# Minibinder replacements at the surface of a TusE/DsrC/DsvC family protein

The target is a TusE/DsrC/DsvC family sulfur relay protein from Comamonadaceae, and the binder is a helical miniprotein of 74 residues. Every structure and binding effect described here is computed, and nothing has been measured.

Target sequence: MNQLNISAQSPKGLDFIHNRFDVDGFLIDSSVWNKTLAKQLAMQSDLHDLSDKHWEVIEIVRERYFSMGALPVMRLICKAAGINPDQAHHLFSSCKSLWQIAGLPNPGDEAISYMN

Starting binder: SSEEEYRRRLRERQYRMVAAMKKHLIRQLRPYLSKEELRRRARRVVEISFIGAPPEDEETAEEILRELLEEVDR

This is the structural model for those sequences.
Amino acid sequence: MNQLNISAQSPKGLDFIHNRFDVDGFLIDSSVWNKTLAKQLAMQSDLHDLSDKHWEVIEIVRERYFSMGALPVMRLICKAAGINPDQAHHLFSSCKSLWQIAGLPNPGDEAISYMN
Amino acid sequence: SSEEEYRRRLRERQYRMVAAMKKHLIRQLRPYLSKEELRRRARRVVEISFIGAPPEDEETAEEILRELLEEVDR
């Protein structure tokens, strides 16, 4: 399957993101995720600085998904990070945004309908 | 109260999101994993997702598990 040609705002940033993400904005190959990519995705959601708490939540989501086989339920993510739902909303604008920034694979169209 | 109802609706939305995600994964993994392994994973997802959930959510957990096991057996 061919990727669309992607125009770049700068020499490197946007073309890299567009070549690695599906039409729904999820990372196609989870193994290429790194903190630099997460920062780029966060900036597209107007999240310009990732605090220590942001990183803690991201790493919890990734650990639960990739190492524990657990799907990231926000109630349990918040409990693990020691935050309440209002704090989580302040950190990330949506469940979808967190899933994308954390580099988790596309969860399917039905699941996406619940994330918005 | 209306606040209790609102919070219950939020939990229900999250449970349905998890069920949808897992059904999607079951369909993708069906060619590669045995049905017994798919059942084991479905049970684990439900078990983990409902840790610490209020007792009134137990019926929803059973419904979701039944849905996932039906998807495995399709």
């Amino acid at each position: 399957m061919n990727q669309l040609n992607i125009s770049a705002q700068s020499p490197k940033g946007l073309d890299f993101i567009h070549n690695r993400f599906d039409v729904d904005g999820f990372l196609i190959d989870s193994s290429v995720w790194n903190k630099t990519l997460a920062k780029q995705l966060a900036m597209q959601s107007d999240l310009h600085d990732l605090s220590d708490k942001h990183w803690e939540v991201i790493e919890i989501v990734r650990e639960r998904y990739f190492s524990m086989g657990a799907l990231p339920v926000m109630r349990l993510i918040c409990k693990a990070a020691g935050i309440n739902p209002d704090q989580a909303h302040h950190l990330f604008s949506s469940c979808k945004s967190l899933w994308q920034i954390a580099g988790l694979p596309n969860p399917g169209d039905e699941a996406i309908s619940y994330m918005n | 109260s209306s606040e209790e109802e609102y919070r219950r609706r939020l939990r229900e939305r999250q449970y349905r999101m998890v069920a949808a995600m897992k059904k999607h994964l079951i369909r993708q993994l069906r060619p590669y994993l045995s049905k017994e392994e798919l059942r084991r994973r479905a049970r684990r997802v439900v078990e983990i997702s409902f840790i610490g959930a209020p007792p009134e959510d137990e019926e929803t957990a059973e419904e979701i598990l039944r849905e996932l096991l039906e998807e495995v057996d399709r």

The site joins two stretches of the target, one running from Ala70 to Arg75 and the other from Pro107 to Met115, with Cys95 and Trp99 nearby. The starting binder lays its first helix across this surface, while its second helix and the following loop reach the earlier stretch. Each mutant is compared with the baseline, the best design up to that point.

## R16D

The predicted effect is strongly negative. In the baseline, binder Arg16 lies against target Tyr114, but with aspartate the complex cannot be modelled reliably. A short, negatively charged side chain is probably a poor substitute for arginine's long one beside an aromatic ring. The starting design remains the baseline.

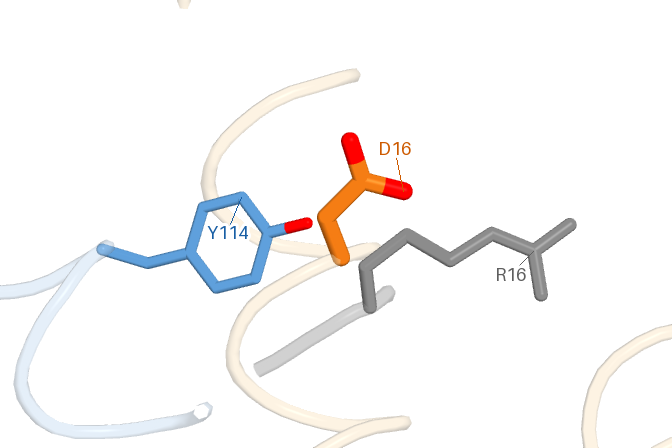
R16D beside target Tyr114, with the old side chain in gray, the new one in orange and target residues in blue. Only one of the repeated predictions is pictured each time, with dashes for its possible hydrogen bonds; a bond that most other predictions lack is treated as absent in the text.

## Y15R/M21S/G52D

Together these have a positive predicted effect and become the baseline. Binder Met21 touched target Leu71, Trp99, Pro107 and Ala111; serine keeps only Leu71 and hydrogen-bonds to its backbone. The binder shifts, and its Met17 picks up Leu71, Trp99 and Ala111, perhaps using the vacated room. Binder Asp52 makes a backbone hydrogen bond to target Lys79, where glycine only grazed Arg75. Position 15 has no lasting contact either way. The gain cannot be assigned to any one replacement.

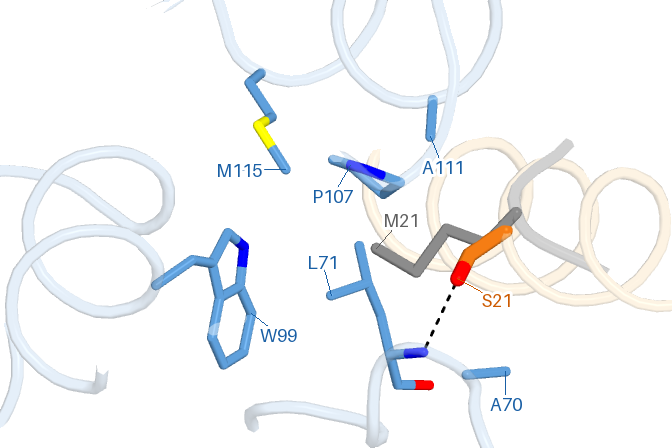
M21S among target Leu71, Trp99, Pro107 and Ala111.

## R13H/R16Q/V45A

This mutant has a large negative predicted effect and is dropped. Binder Arg13 had touched target Tyr114 and Asn116 and hydrogen-bonded to their backbones, Arg16 had rested on Tyr114, and Val45 on target Met68. All the new side chains are shorter, and no dependable binding arrangement emerges. Lost reach is a plausible cause, though the individual contributions are unknown.

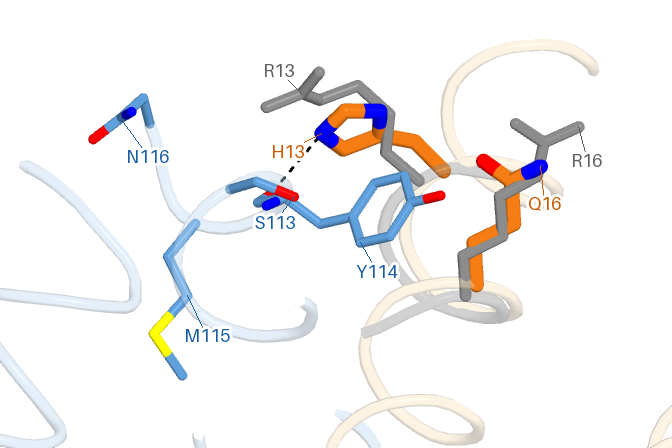
R13H and R16Q near target Ser113, Tyr114, Met115 and Asn116.

## K22D/K23F

Here too the predicted effect is strongly negative, so the baseline stands. Binder Lys22 had touched target Ala70 and hydrogen-bonded to the Leu71 backbone, while binder Lys23 formed a salt bridge with target Glu110. The mutant's placement is too uncertain to read contacts from, but aspartate cannot donate lysine's hydrogen bond and phenylalanine cannot form a salt bridge.

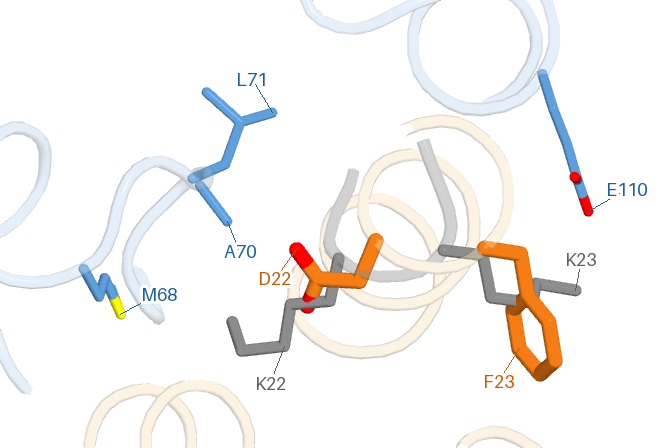
K22D and K23F, laid onto the earlier design's pose, near target Ala70, Leu71 and Glu110.

## R11E

The charge reversal has a negative predicted effect and is set aside. Neither side chain at binder position 11 holds a contact with the target. Elsewhere, binder Met17 leaves target Leu71, Ser21 loses its hydrogen bond to that residue, and binder Arg27 loses a salt bridge with target Glu110. The local contacts do not explain these distant changes.

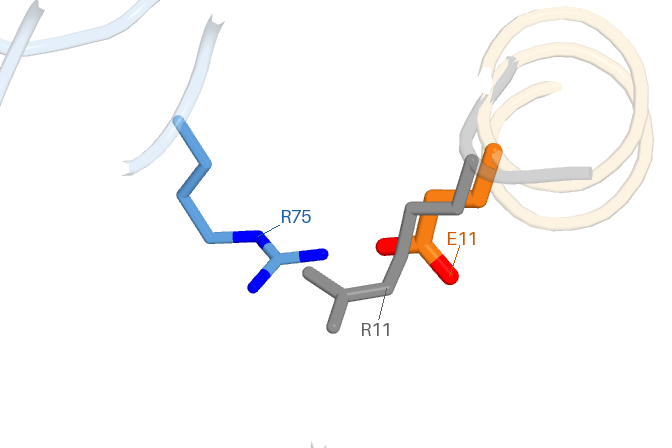
R11E, shown with target Arg75.

## R11A

With alanine, the predicted effect is strongly negative, and the baseline keeps arginine. Position 11 again stays clear of the target, yet binder Ser21 loses its hydrogen bond to target Leu71, and binder Val45 and Ile48 leave target Met68 and Ser67. The influence seems indirect, and its route is unclear.

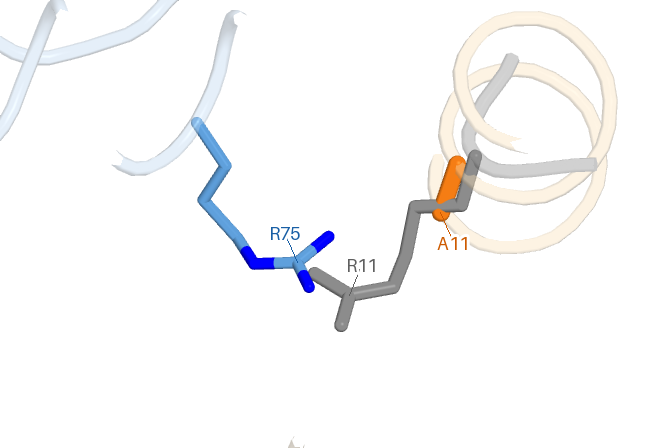
R11A, shown with target Arg75.

## R11E/K23R

This pair has a positive predicted effect and is carried into the baseline. Binder Glu11 still makes no lasting contact, and Arg23 keeps the salt bridge that lysine made with target Glu110. Since R11E alone is unfavorable, the comparison points to K23R, at least alongside Glu11. Arginine's broad guanidinium group may meet the carboxylate with better geometry.

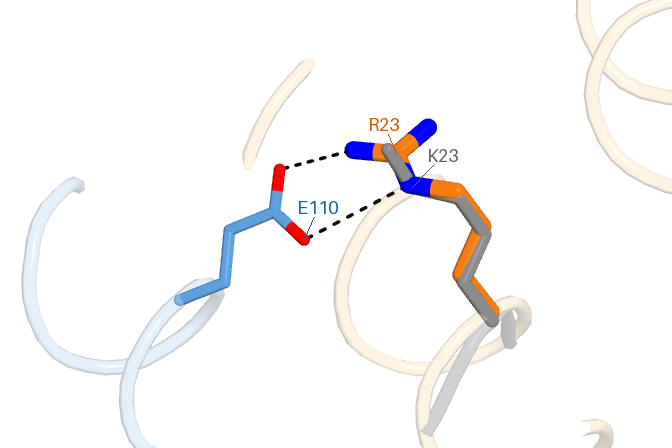
K23R beside target Glu110.

## L25K

The predicted effect is large and negative, and leucine is retained. Binder Leu25 sits against target Gly69, whereas lysine finds no stable partner. The binder's second helix gains contacts with target Ala70 and Val73, but its Met17 and Ser21 both lose target Leu71. A flexible, charged side chain probably supports this loop less well than a nonpolar one.

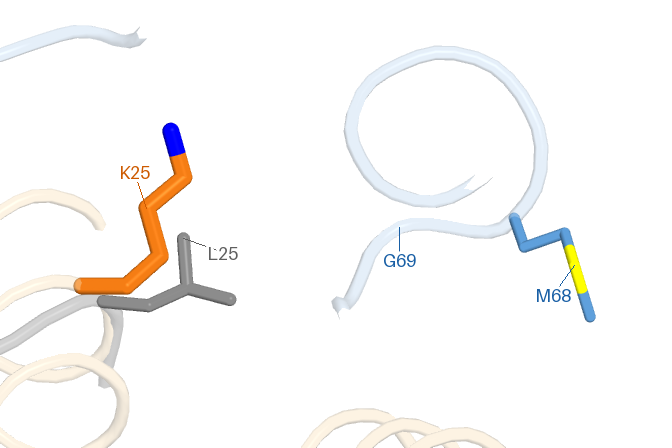
L25K near target Met68 and Gly69.

## R16V/M17I/S21E

These replacements are not kept, as their predicted effect is strongly negative. Binder Val16 still touches target Tyr114. Binder Ile17 retains Tyr114 and Met115 but gives up methionine's contacts with target Leu71, Trp99 and Ala111. Binder Glu21 trades serine's hold on Leu71 for Trp99 and Pro107, and the binder shifts. Reduced reach at position 17 and a charge against nonpolar rings could both contribute.

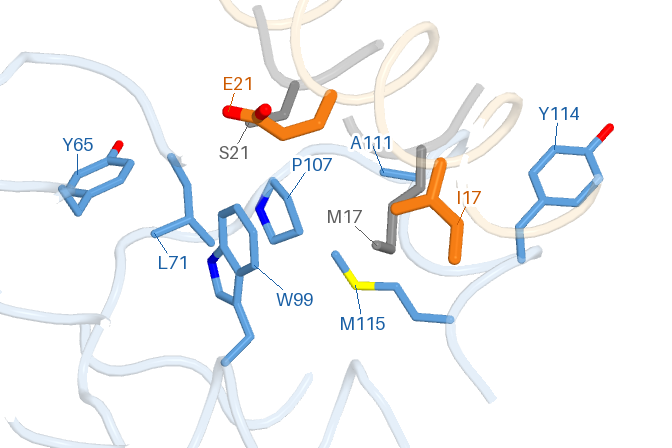
M17I and S21E among target Leu71, Trp99, Pro107, Ala111, Tyr114 and Met115.

## V45D

Aspartate brings a positive predicted effect and joins the baseline. Binder Val45 touched target Met68; Asp45 instead meets Ala70 and hydrogen-bonds to the Leu71 backbone. Binder Lys22 and Leu25 now lie against Leu71, while Met17 and Ser21 release it and Ser21 meets target Trp99. The likely benefit is a polar partner for the loop's backbone, which valine cannot supply, together with the rearranged packing around Leu71.

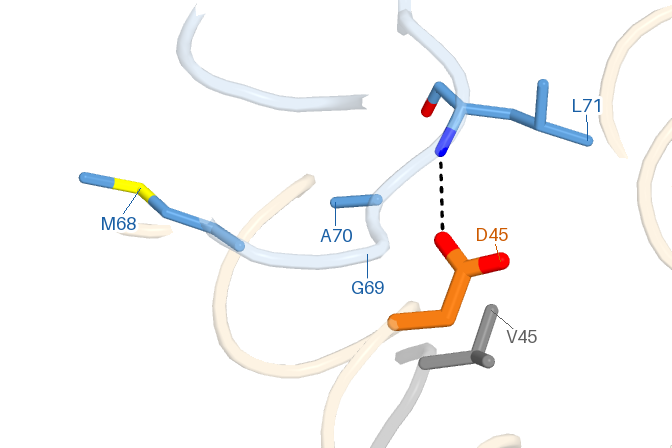
V45D beside target Met68, Gly69, Ala70 and Leu71.

## R16L/S49Q/D57Q

A strongly negative predicted effect leaves the baseline unchanged. Binder Leu16 keeps contact with target Tyr114. Binder Gln49 exchanges serine's hydrogen bond to the target Leu71 backbone for contact with Val73 and a backbone hydrogen bond to Arg75. Neutral Gln57 loses the binder's salt bridge with Arg75, and binder Lys22 and Leu25 come away from Leu71. The new contacts apparently do not compensate for those losses.

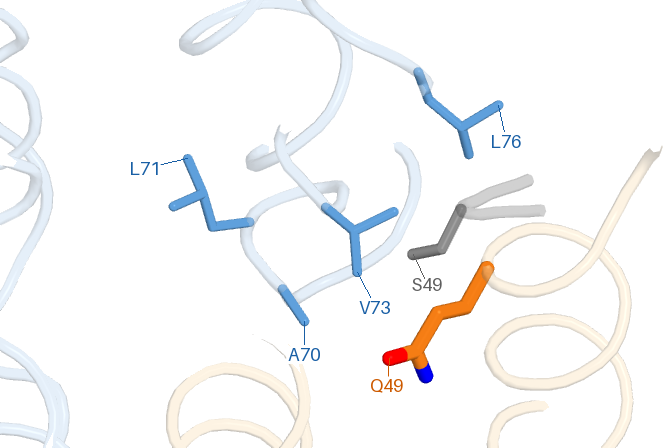
S49Q near target Ala70, Leu71, Val73 and Leu76.

## S21F/D57P

The predicted effect of this pair is strongly negative, and neither is adopted. Binder Phe21 extends beyond serine's contact with target Trp99 to Tyr65, Leu71 and Pro107. However, the binder moves, its Lys22 loses the hydrogen bond to Leu71, and its Leu25 pulls away. Proline removes the salt bridge between binder Asp57 and target Arg75 and may strain the third helix. Either replacement could be responsible.

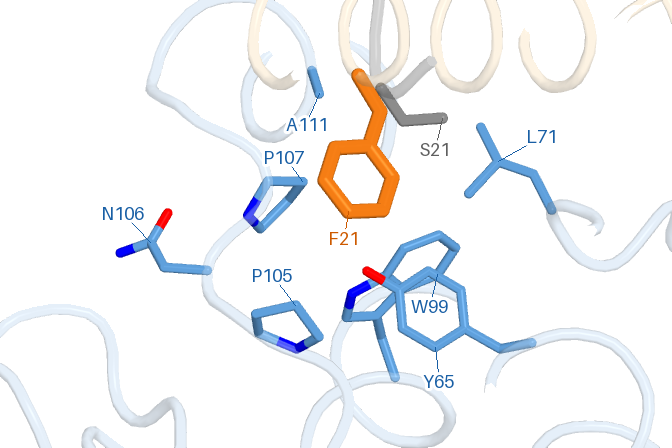
S21F among target Tyr65, Leu71, Trp99 and Pro107.

## V18Q/K22R

This mutant is also discarded for a large negative predicted effect. Binder Val18 rests against target Val73, but polar glutamine only brushes Val73 and Leu71. Binder Arg22 still touches Leu71 without lysine's backbone hydrogen bond. Binder Leu25 and Ser49 lose Leu71 as well, suggesting that the contacts around this loop depend on one another.

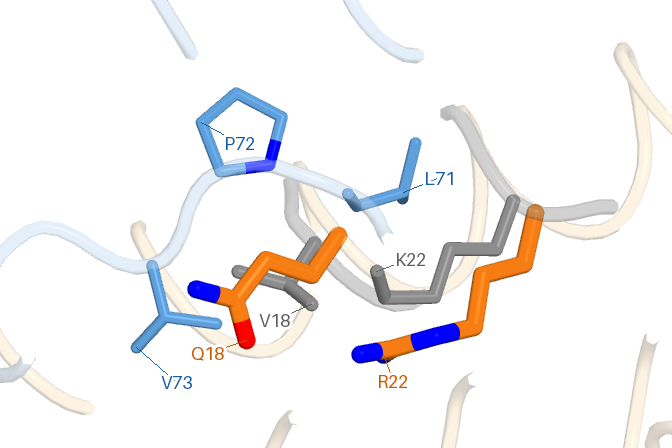
V18Q and K22R beside target Leu71, Pro72 and Val73.

## L25V

Although the replacement is conservative, its predicted effect is strongly negative, and Leu25 stays. The binder's leucine reaches target Leu71, while valine makes no persistent contact. Binder Ser21 also leaves target Trp99, and binder Arg13 loses its hydrogen bond to target Ser113. Nonpolar character alone seems insufficient here without leucine's length and shape.

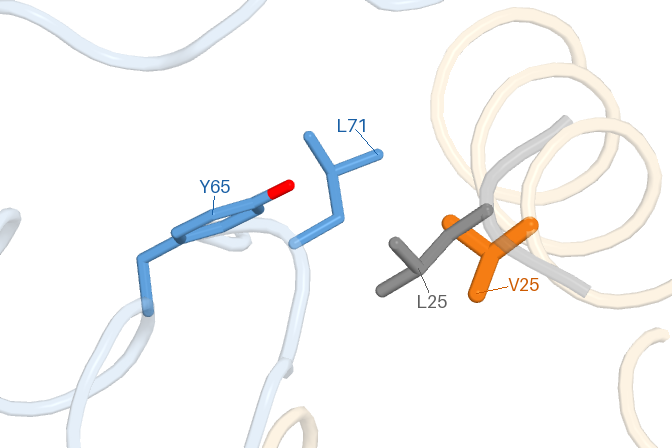
L25V near target Tyr65 and Leu71.

## M17F/S21D/L25H

The combined predicted effect is strongly negative, so the baseline holds. Binder Phe17 keeps target Ala111 and Met115 and gains Trp99 and Pro107, but loses Tyr114. Binder Asp21 only skims the Trp99 surface that serine touched, and His25 fails to keep leucine's contact with target Leu71. The losses at positions 21 and 25 may outweigh any benefit from phenylalanine, which is not tested alone.

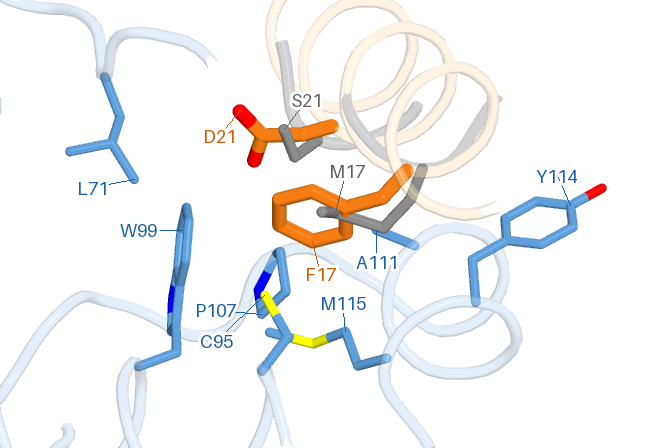
M17F and S21D among target Leu71, Trp99, Pro107, Ala111, Tyr114 and Met115.

## S21M/D45V

Restoring these starting residues has a large negative predicted effect, so serine and aspartate remain. Binder Met21 adds target Pro107 and Ala111 to Trp99, while binder Met17 loses Ala111, as though the methionines compete for space. Binder Val45 touches target Leu71 but cannot hydrogen-bond to it, and binder Lys22 loses its own bond there. Reversing the favorable V45D replacement may account for part of the decline.

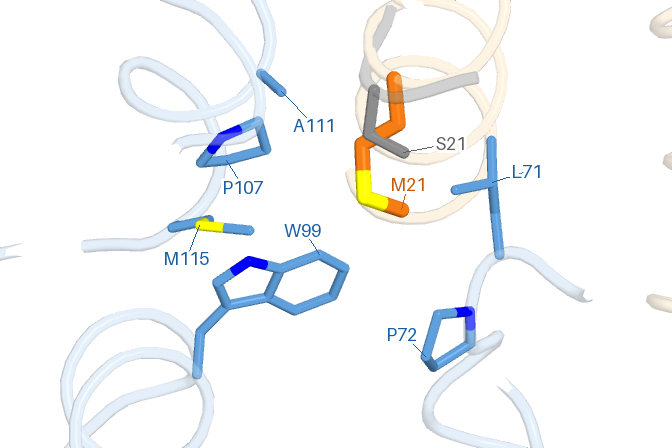
S21M among target Leu71, Trp99, Pro107 and Ala111.

## A53E

Glutamate has a strongly negative predicted effect and is not retained. Binder Ala53 sits against target Leu76, whereas Glu53 forms a salt bridge with target Arg75. Binder Arg7 gains another with target Asp86, but binder Lys22 and Leu25 both lose Leu71. The added charge pairs may draw the binder away from a better fit on the loop.

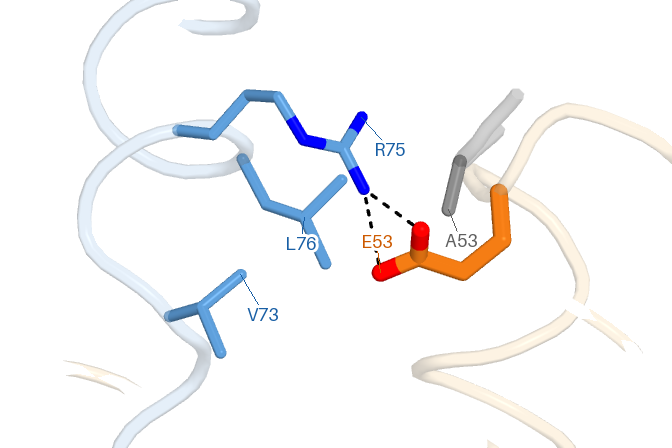
A53E near target Val73, Arg75 and Leu76.

## The resulting design

The best design carries R11E/Y15R/M21S/K23R/V45D/G52D. Its predicted binding is far better than that of the starting design, and its interface is modelled with confidence.

Final binder: SSEEEYRRRLEERQRRMVAASKRHLIRQLRPYLSKEELRRRARRDVEISFIDAPPEDEETAEEILRELLEEVDR

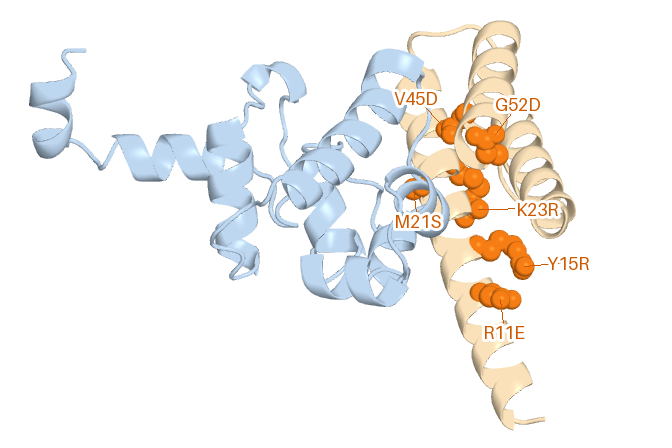
The final complex, with the target in pale blue, the binder in pale orange and side chains that differ from the start as orange spheres.

## What the target asks of a binder

The predictions favor a close fit around target Leu71. Binder Lys22, Asp45 and Ser49 hydrogen-bond to its backbone, and Leu25 supplies a nonpolar contact that none of the alternatives tried there preserves. Binder Val18, Ile48, Phe50 and Ala53 cover the neighboring nonpolar residues, target Met68, Ala70, Val73 and Leu76.

Across the site, the favored design places long side chains, binder Arg13, Arg16 and Met17, against target Tyr114, with Ala20 and His24 covering the stretch from target Pro107 to Ala111. A small serine at binder position 21 sits by target Trp99; larger or acidic residues fare worse, though only in combinations. Charges pair binder Arg23 with target Glu110 and binder Asp57 with target Arg75.

The predictions argue against aspartate at binder position 16, against lysine or valine at 25, and against glutamate at 53. They also call for care at position 11, which matters without touching the target. Above all, they disfavor added bulk or salt bridges that come at the expense of the fit around target Leu71.